Changing a nanobody against a small Peribacillus lipoprotein

The target is the small peptidoglycan-associated lipoprotein from Peribacillus.

Target sequence: MKQKTFLYSILAFFSLMLTSCSSLHLDEASILDKYKNKLIFFSNESNYMNEIEYYDALLELDDEYPSDIPDLKTLTAADNNHDFESFHIKKTPAIYITSEKGVIGQISGSSVSKRDIKKTITKALESKH

Starting nanobody, numbered sequentially rather than by an antibody scheme: QVQLQESGGGLVQPGGSLRLSCAASGRGGGLSRFSWFRQAPGKEREFVAVAIGFGGRLFYADSVQGRFTVSRDDAKNTVYLQMNSLKPEDTAVYYCAIARYSLSEDSYDYWGQGTQVTVSS

Predicted complex (target, then binder):
Amino acid sequence: MKQKTFLYSILAFFSLMLTSCSSLHLDEASILDKYKNKLIFFSNESNYMNEIEYYDALLELDDEYPSDIPDLKTLTAADNNHDFESFHIKKTPAIYITSEKGVIGQISGSSVSKRDIKKTITKALESKH
Amino acid sequence: QVQLQESGGGLVQPGGSLRLSCAASGRGGGLSRFSWFRQAPGKEREFVAVAIGFGGRLFYADSVQGRFTVSRDDAKNTVYLQMNSLKPEDTAVYYCAIARYSLSEDSYDYWGQGTQVTVSS
Repeated sequence: MKQKTFLYSILAFFSLMLTSCSSLHLDEASILDKYKNKLIFFSNESNYMNEIEYYDALLELDDEYPSDIPDLKTLTAADNNHDFESFHIKKTPAIYITSEKGVIGQISGSSVSKRDIKKTITKALESKH
Repeated sequence: QVQLQESGGGLVQPGGSLRLSCAASGRGGGLSRFSWFRQAPGKEREFVAVAIGFGGRLFYADSVQGRFTVSRDDAKNTVYLQMNSLKPEDTAVYYCAIARYSLSEDSYDYWGQGTQVTVSS
């Protein structure tokens, strides 16, 4: 009885320590609760050619991994200003990859290549183990 | 392989409305870009509208902004162009196009054969 109670106390203590640390990803994850386990695309360019590398990367990934890509959520500043502020989005287009614990990858800017976008997404998704 | 078939063209009076449809056979993909282009007699083909496959982003040419609406029905593998407040200047052959595996700017892999829209009294 004391050994089981002691083990439960250790597990509870670790859980409390994790929840009380303000520098952990847990605080950032709580900001992202409605967007856990997503591909989040921040799209605000007026010329779609500034976003074409991102569209092409997502098309190729969907073709290559048709059931492995997380739900995609596309956000614009006009409809989602609060989310742009919450993620501190300064550059579009941008992709953020999220897990249960927080942001696990990101890439932004209109001059990034399709190859680098695909690499960022696949590397982040592989790290979710 | 994707084949595109436009329909819904016809003769309409100025100020009227028309809805074009573009049915894709084969796997069009939920992330594909579906676009409408048009070509008037003696003119180059011009961009009209695009429906981006993810997130529902829609882009329009300035000449049709506020009058035309592009939309998708993924269950029917079909894209639509609702054309309101039609003008004689909208008279053209309207083409549907889809980009899959596009590796160049404004390239589209598949095109429909076109449907005629004529706006005249």

All structures and binding effects here come from computation, not measurement.

Round 1 combines Leu31→Val in the nanobody's CDR1 with Gly55→Tyr and Phe59→Tyr in CDR2. The starting design cannot be placed reliably on the target, so the old residues' contacts are unknown. These substitutions are predicted to reduce affinity. The variant's placement is also uncertain, and the start remains the working design.

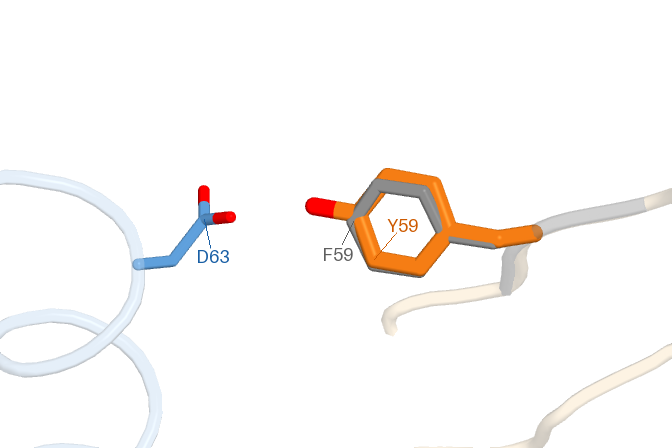
Phe59→Tyr near target Asp63, with the old binder laid onto the new pose, the old side chain gray, the new one orange and target residues blue. Here and below, any dashes link polar atoms that lie close in one sampled model; only those that persist from model to model count as bonds in the text.

Round 2 tries Arg33→Ser in CDR1, Gly55→Leu and Phe59→Glu in CDR2, and Asp106→Glu in CDR3. The set probably impairs binding, according to the prediction. It shifts the binder toward negative charge, but without a trustworthy pose I can't say whether that matters.

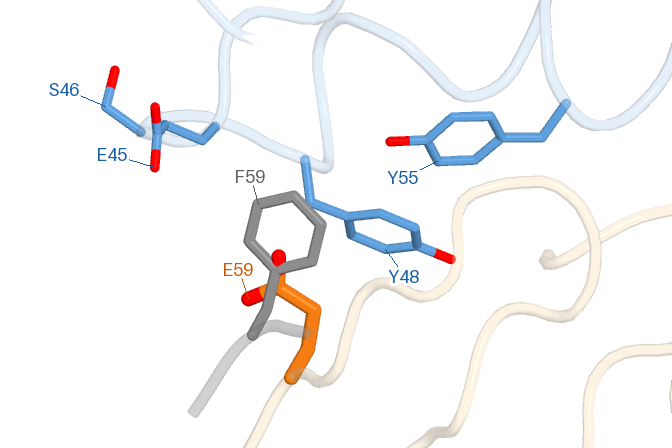
Phe59→Glu with target Glu45, Ser46, Tyr48 and Tyr55.

Round 3 is Phe54→Tyr alone, adding a hydroxyl to a CDR2 ring. In this model, the nanobody appears worse at binding. No dependable contacts emerge to explain why.

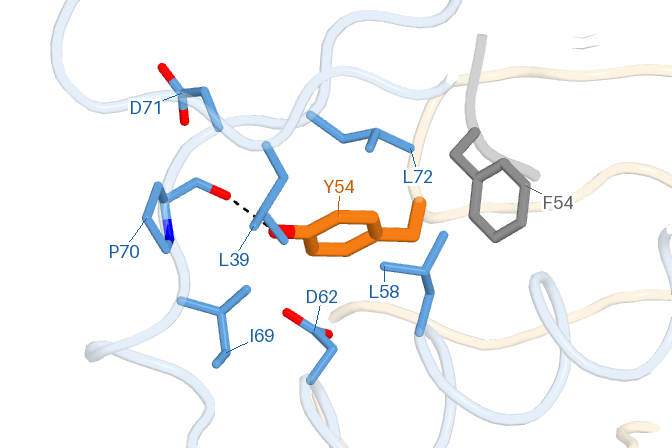
Phe54→Tyr with target residues including Leu58, Asp62 and Leu72.

Round 4 makes Ile52→Met and Arg57→Asn in CDR2, plus Tyr101→Asn in CDR3. Given these changes, the model would expect diminished binding. Two large side chains become short amides, but the complex is too uncertain to blame either.

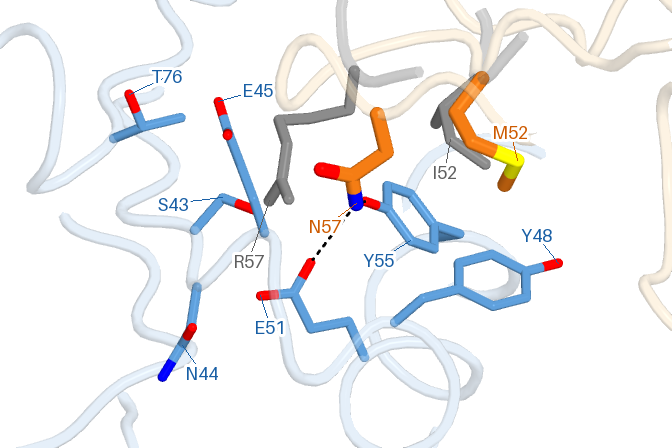
Arg57→Asn and Ile52→Met with target residues including Ser43, Tyr48, Glu51 and Tyr55.

Round 5 spans all three loops with Leu31→Gly, Ile52→Val, Asp106→Leu and Tyr108→Arg. Predicted affinity goes down. Again there is no settled binding mode to interpret.

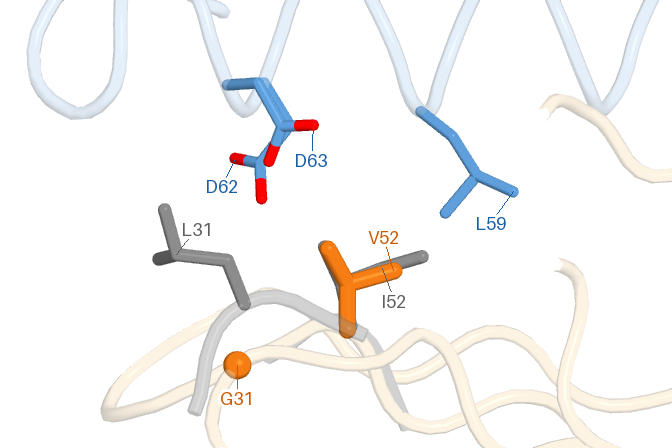
Ile52→Val and Leu31→Gly with target Leu59, Asp62 and Asp63, the old binder laid onto the new pose.

Round 6 tests Phe59→His, putting a smaller, more polar ring in CDR2. The substitution lowers computed affinity. That suggests phenylalanine suits this position better, though neither structure is reliable enough to show how.

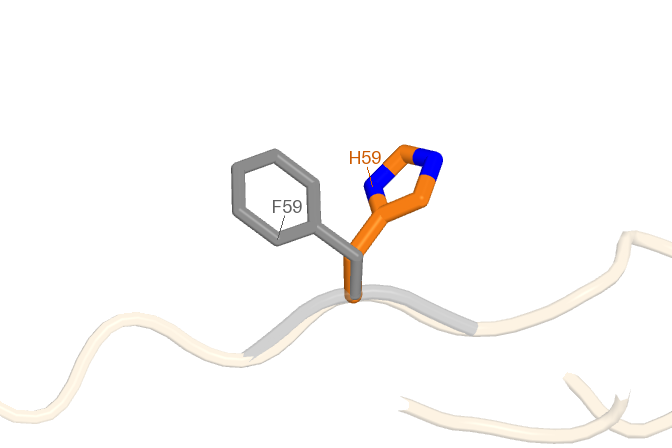
Phe59→His, the old binder laid onto the new pose, with no target residue close enough to draw.

Round 7 swaps a ring for a flexible hydrophobic chain with Phe54→Met. As modelled, this probably weakens binding. The pose stays unresolved, and the working design is still the starting sequence.

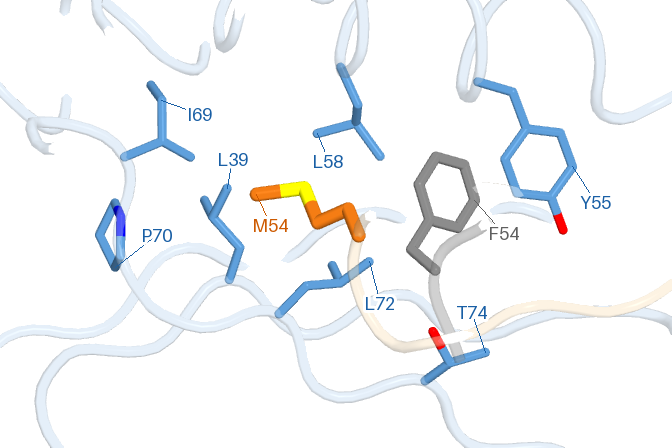
Phe54→Met with target residues including Tyr55, Leu58 and Leu72.

Round 8 puts a positive charge in CDR1 with Leu31→Lys. In this model, the change appears to leave the nanobody better at binding, and it is carried forward. There is now a credible pose, in which Lys31 lies against target Asp62 and forms a salt bridge with it. Pairing with this helical aspartate plausibly helps fix the binder's orientation. Leucine cannot do that, nor can the valine and glycine tried earlier alongside other changes.

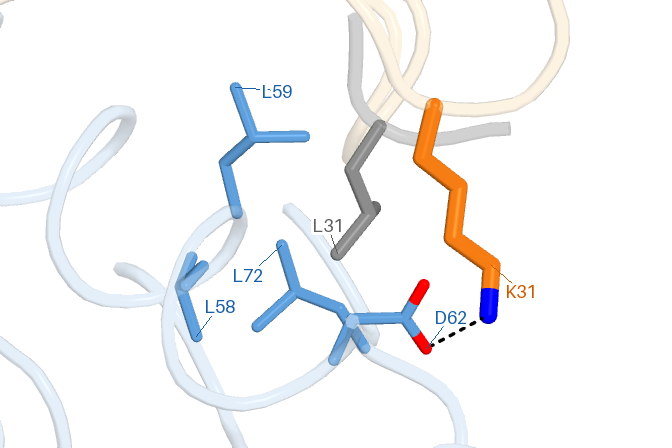
Leu31→Lys with target Leu58, Leu59, Asp62 and Leu72.

Round 9 combines Ser32→Met, Ile52→Tyr and Arg57→Asn. Ser32 in CDR1 grazes target Leu59, and binder Ile52 rests on target Tyr55. Arg57 hydrogen-bonds to target Ser43, pairs with Glu51 and lies along Thr74 and Thr76. Given these changes, the model would expect greatly diminished binding. The variant no longer has a reliable pose. Asparagine lacks arginine's reach and charge, and tyrosine at 52 may crowd the target's ring, but those effects can't be separated here.

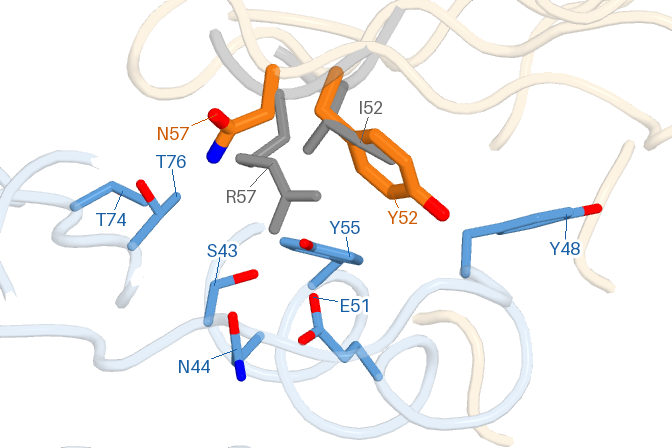
Arg57→Asn and Ile52→Tyr laid onto the earlier design's pose, with target residues including Ser43, Glu51, Tyr55 and Thr74.

Round 10 brings Gly28→Ile, Phe54→Ile, Gly56→Asp and Ser104→Lys. Phe54 sits against target Leu58, Leu59, Asp62 and Leu72, Ser104 in CDR3 just reaches target Ile52, and neither glycine has a consistent partner. The substitutions enhance predicted affinity, and all four enter the working design.

Ile54 now contacts target Tyr55, Leu58 and Leu59, while the other three new residues make no lasting contact. Binder Ile52 picks up target Tyr48, Arg57 meets target Tyr55, and the Gly55 backbone hydrogen-bonds to Thr74 on a target strand. Salt bridges from Arg33 to target Asp56 and from Arg57 to target Glu51 disappear, as does Tyr101's contact with target Asp63. The smaller residue at 54 may let CDR2 seat more snugly, though no single change can take the credit.

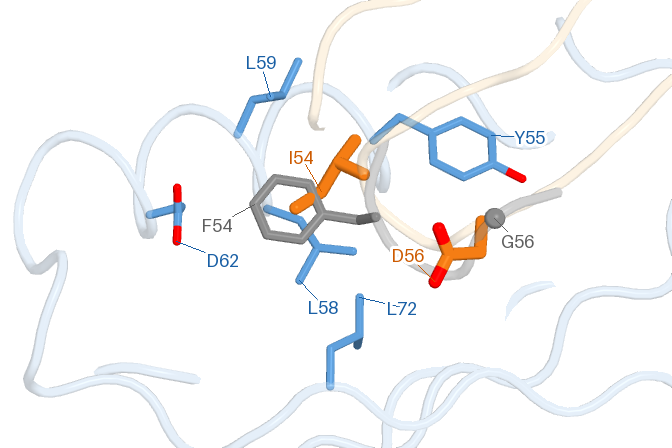
Phe54→Ile and Gly56→Asp with target Tyr55, Leu58, Leu59, Asp62 and Leu72.

Round 11 tries Ile54→Phe, Gly55→Thr, Arg57→His and Leu103→Ile. The first three positions hold the target's leucine pair, Thr74 and the area around Ser43, respectively. Leu103 in CDR3 presses on target Ile52 and Tyr55, with a backbone hydrogen bond to Asp56. Predicted affinity drops sharply, and the placement becomes uncertain. Phe54 was compatible with a defined pose earlier, so I'd sooner suspect the shorter histidine or the branching next to the backbone at 55 and 103.

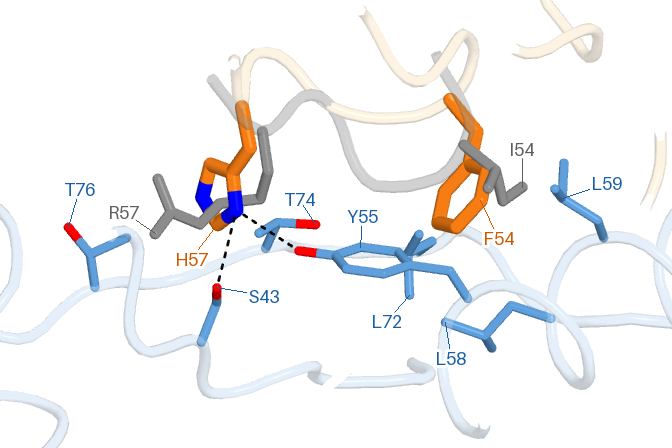
Arg57→His and Ile54→Phe with target residues including Ser43, Tyr55, Leu58 and Thr74.

Round 12 makes Ile52→Tyr, Ile54→Trp, Leu103→Ile and Glu105→Ile. The three original aliphatic residues all touch target Tyr55, while Glu105 in CDR3 has no regular partner. Going by the prediction, this set probably impairs binding severely. No dependable pose remains. Large rings may overfill the space against the target's helical face, and both sets containing Ile52→Tyr fare badly, though neither isolates it.

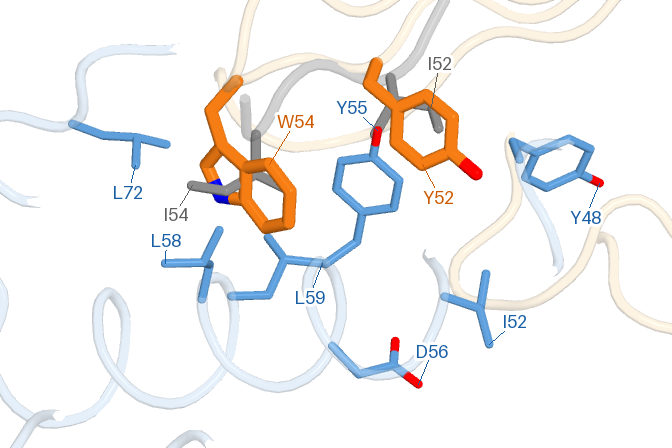
Ile54→Trp and Ile52→Tyr laid onto the earlier design's pose, with target residues including Tyr48, Tyr55, Leu58 and Leu59.

Round 13 tests Ile52→Leu, Gly55→Val and Leu103→Gly. Binder Ile52 touches target Tyr48 and Tyr55, Gly55 bonds to target Thr74, and Leu103 covers target Ile52 and Tyr55. In this model, the nanobody appears to bind less well. Leu52 keeps both tyrosines, and Val55 keeps the backbone bond while adding target Phe41 and Tyr55. Gly103, however, only brushes target Asp56, and Arg57 stops packing against target Ser43 and Tyr55. The lost packing likely outweighs what valine adds.

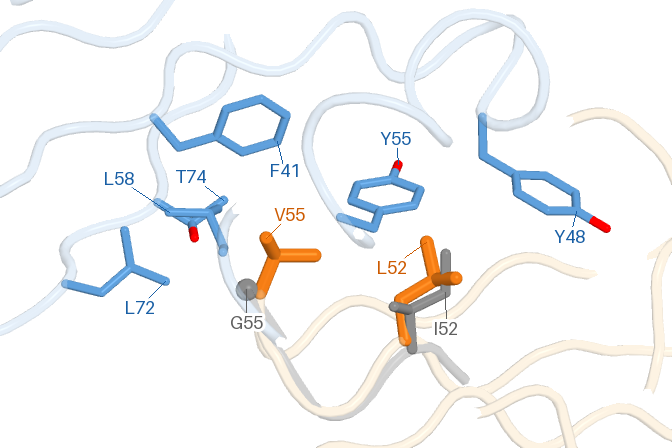
Gly55→Val and Ile52→Leu with target residues including Phe41, Tyr48, Tyr55 and Thr74.

Round 14 is Leu103→Asp alone, replacing that same contact on target Ile52 and Tyr55. Given this change, the model would expect much weaker binding. Asp103 makes only a glancing contact with target Lys114, and the interface rearranges. Binder Arg33, Tyr101 and Ser102 engage target Asp56, Glu60 and Lys114, respectively, while CDR2 loses contacts with target Ser46, Tyr55 and Thr74. A carboxylate is probably a poor fit for a hydrophobic patch beside target Asp56. Along with the glycine result, this argues for keeping leucine's nonpolar bulk.

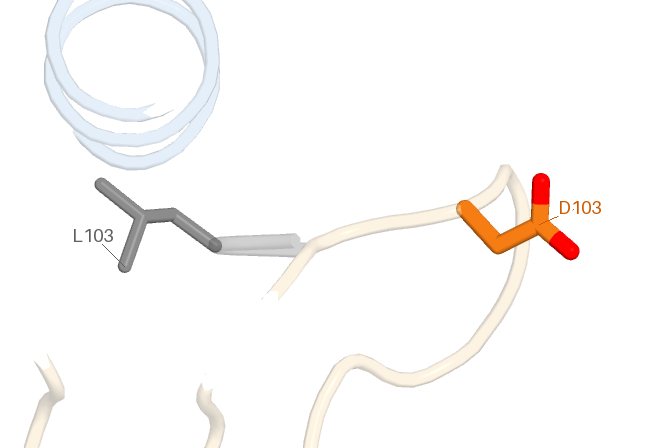
Leu103→Asp, the old binder laid onto the new pose, with no target residue near enough to draw.

Round 15 combines Arg33→Ala, Ser102→Asn and Glu105→Pro. Arg33 skims target Tyr48 and Ile52, Ser102 lightly touches target Asp56, and Glu105 has no stable contact. Predicted affinity rises sharply, and the working design takes all three.

Pro105 nestles against target Met49, Ala33 has no steady partner, and Asn102 still only grazes target Asp56. Lys104, carried since round 10, now lies on target Ile52 and forms salt bridges with Glu53 and Asp56, while Ile54 gives up target Tyr55. Proline may stiffen CDR3, removing glutamate may ease repulsion from this acidic surface, and removing arginine may make room for the loop. Any of these could be what lets the lysine engage.

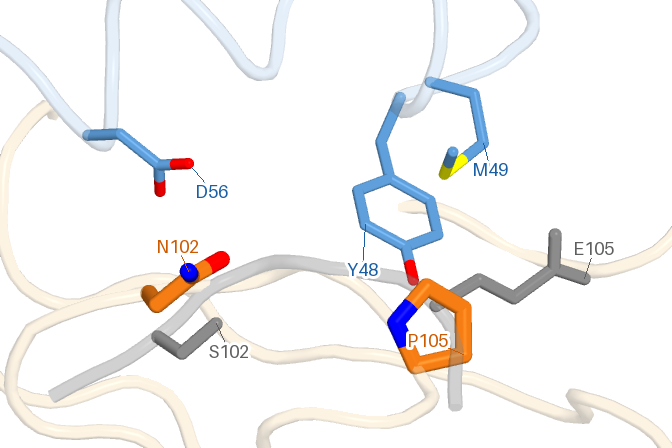
Glu105→Pro and Ser102→Asn with target Tyr48, Met49 and Asp56.

Round 16 tries Ile52→Phe, Gly55→Ser and Arg57→Gln. Binder Ile52 rests on target Tyr55, and Gly55 bonds to target Thr74. Arg57 hydrogen-bonds to target Ser43 and also contacts Tyr55, Thr74 and Thr76. The substitutions greatly reduce predicted affinity.

Phe52 touches target Tyr48 and Tyr55, Gln57 hydrogen-bonds to target Ser43 and Tyr55, and Ile54 and Leu103 gain some packing. But Ser55 lies against target Tyr55 and Thr74 without the backbone bond, and Gln57 misses target Thr76. Phe59 also loses target Ser46, and Lys104 its salt bridge to target Asp56. My reading is that the binder shifts, and the new contacts don't repay the old ones.

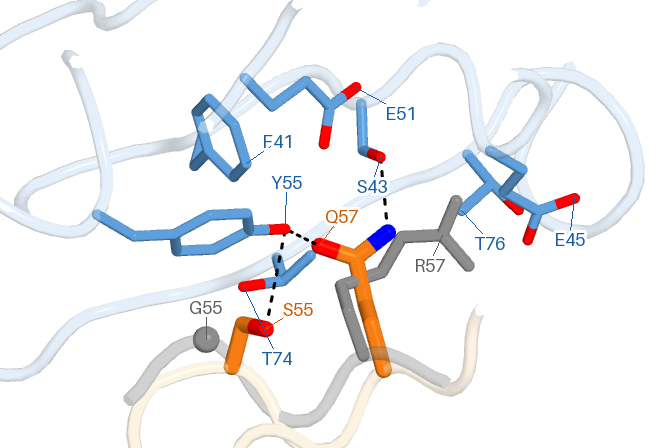
Arg57→Gln and Gly55→Ser with target residues including Ser43, Tyr55, Thr74 and Thr76.

The best design overall is the one from round 15, which has a confidently modelled interface and is predicted to bind far better than the start. It carries Gly28→Ile, Leu31→Lys, Arg33→Ala, Phe54→Ile, Gly56→Asp, Ser102→Asn, Ser104→Lys and Glu105→Pro.

Final sequence: QVQLQESGGGLVQPGGSLRLSCAASGRIGGKSAFSWFRQAPGKEREFVAVAIGIGDRLFYADSVQGRFTVSRDDAKNTVYLQMNSLKPEDTAVYYCAIARYNLKPDSYDYWGQGTQVTVSS

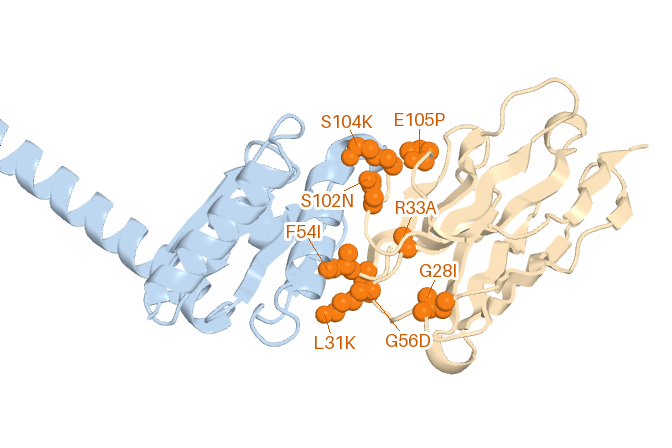
The whole final complex, target pale blue and binder pale orange, with side chains that differ from the start as orange spheres.

What the predictions favor against this target is moderately sized hydrophobic side chains on its helical face, flanked by positive charges. Binder Ile52 and Leu103 meet target Tyr55, Ile54 covers target Leu58 and Leu59, and Pro105 sits on target Met49. Leu103 also covers target Ile52 and makes backbone hydrogen bonds to Tyr48 and Asp56. The binder's Val50, Phe59 and framework Phe47 gather around target Tyr48, and Tyr101 rests on target Asp63. For charge, the predictions favor Lys31 opposite target Asp62, the only gain isolated to one change, and Lys104 opposite target Glu53 and Asp56. Along the target's strands, they favor Gly55 with its backbone bond to Thr74 and a long Arg57 reaching Ser43.

The clearest thing to avoid is aspartate at binder position 103. Aromatic residues at 52, tryptophan at 54, replacements for Gly55 and shorter residues at 57 also go with weaker predicted binding, although each was tested only alongside other changes.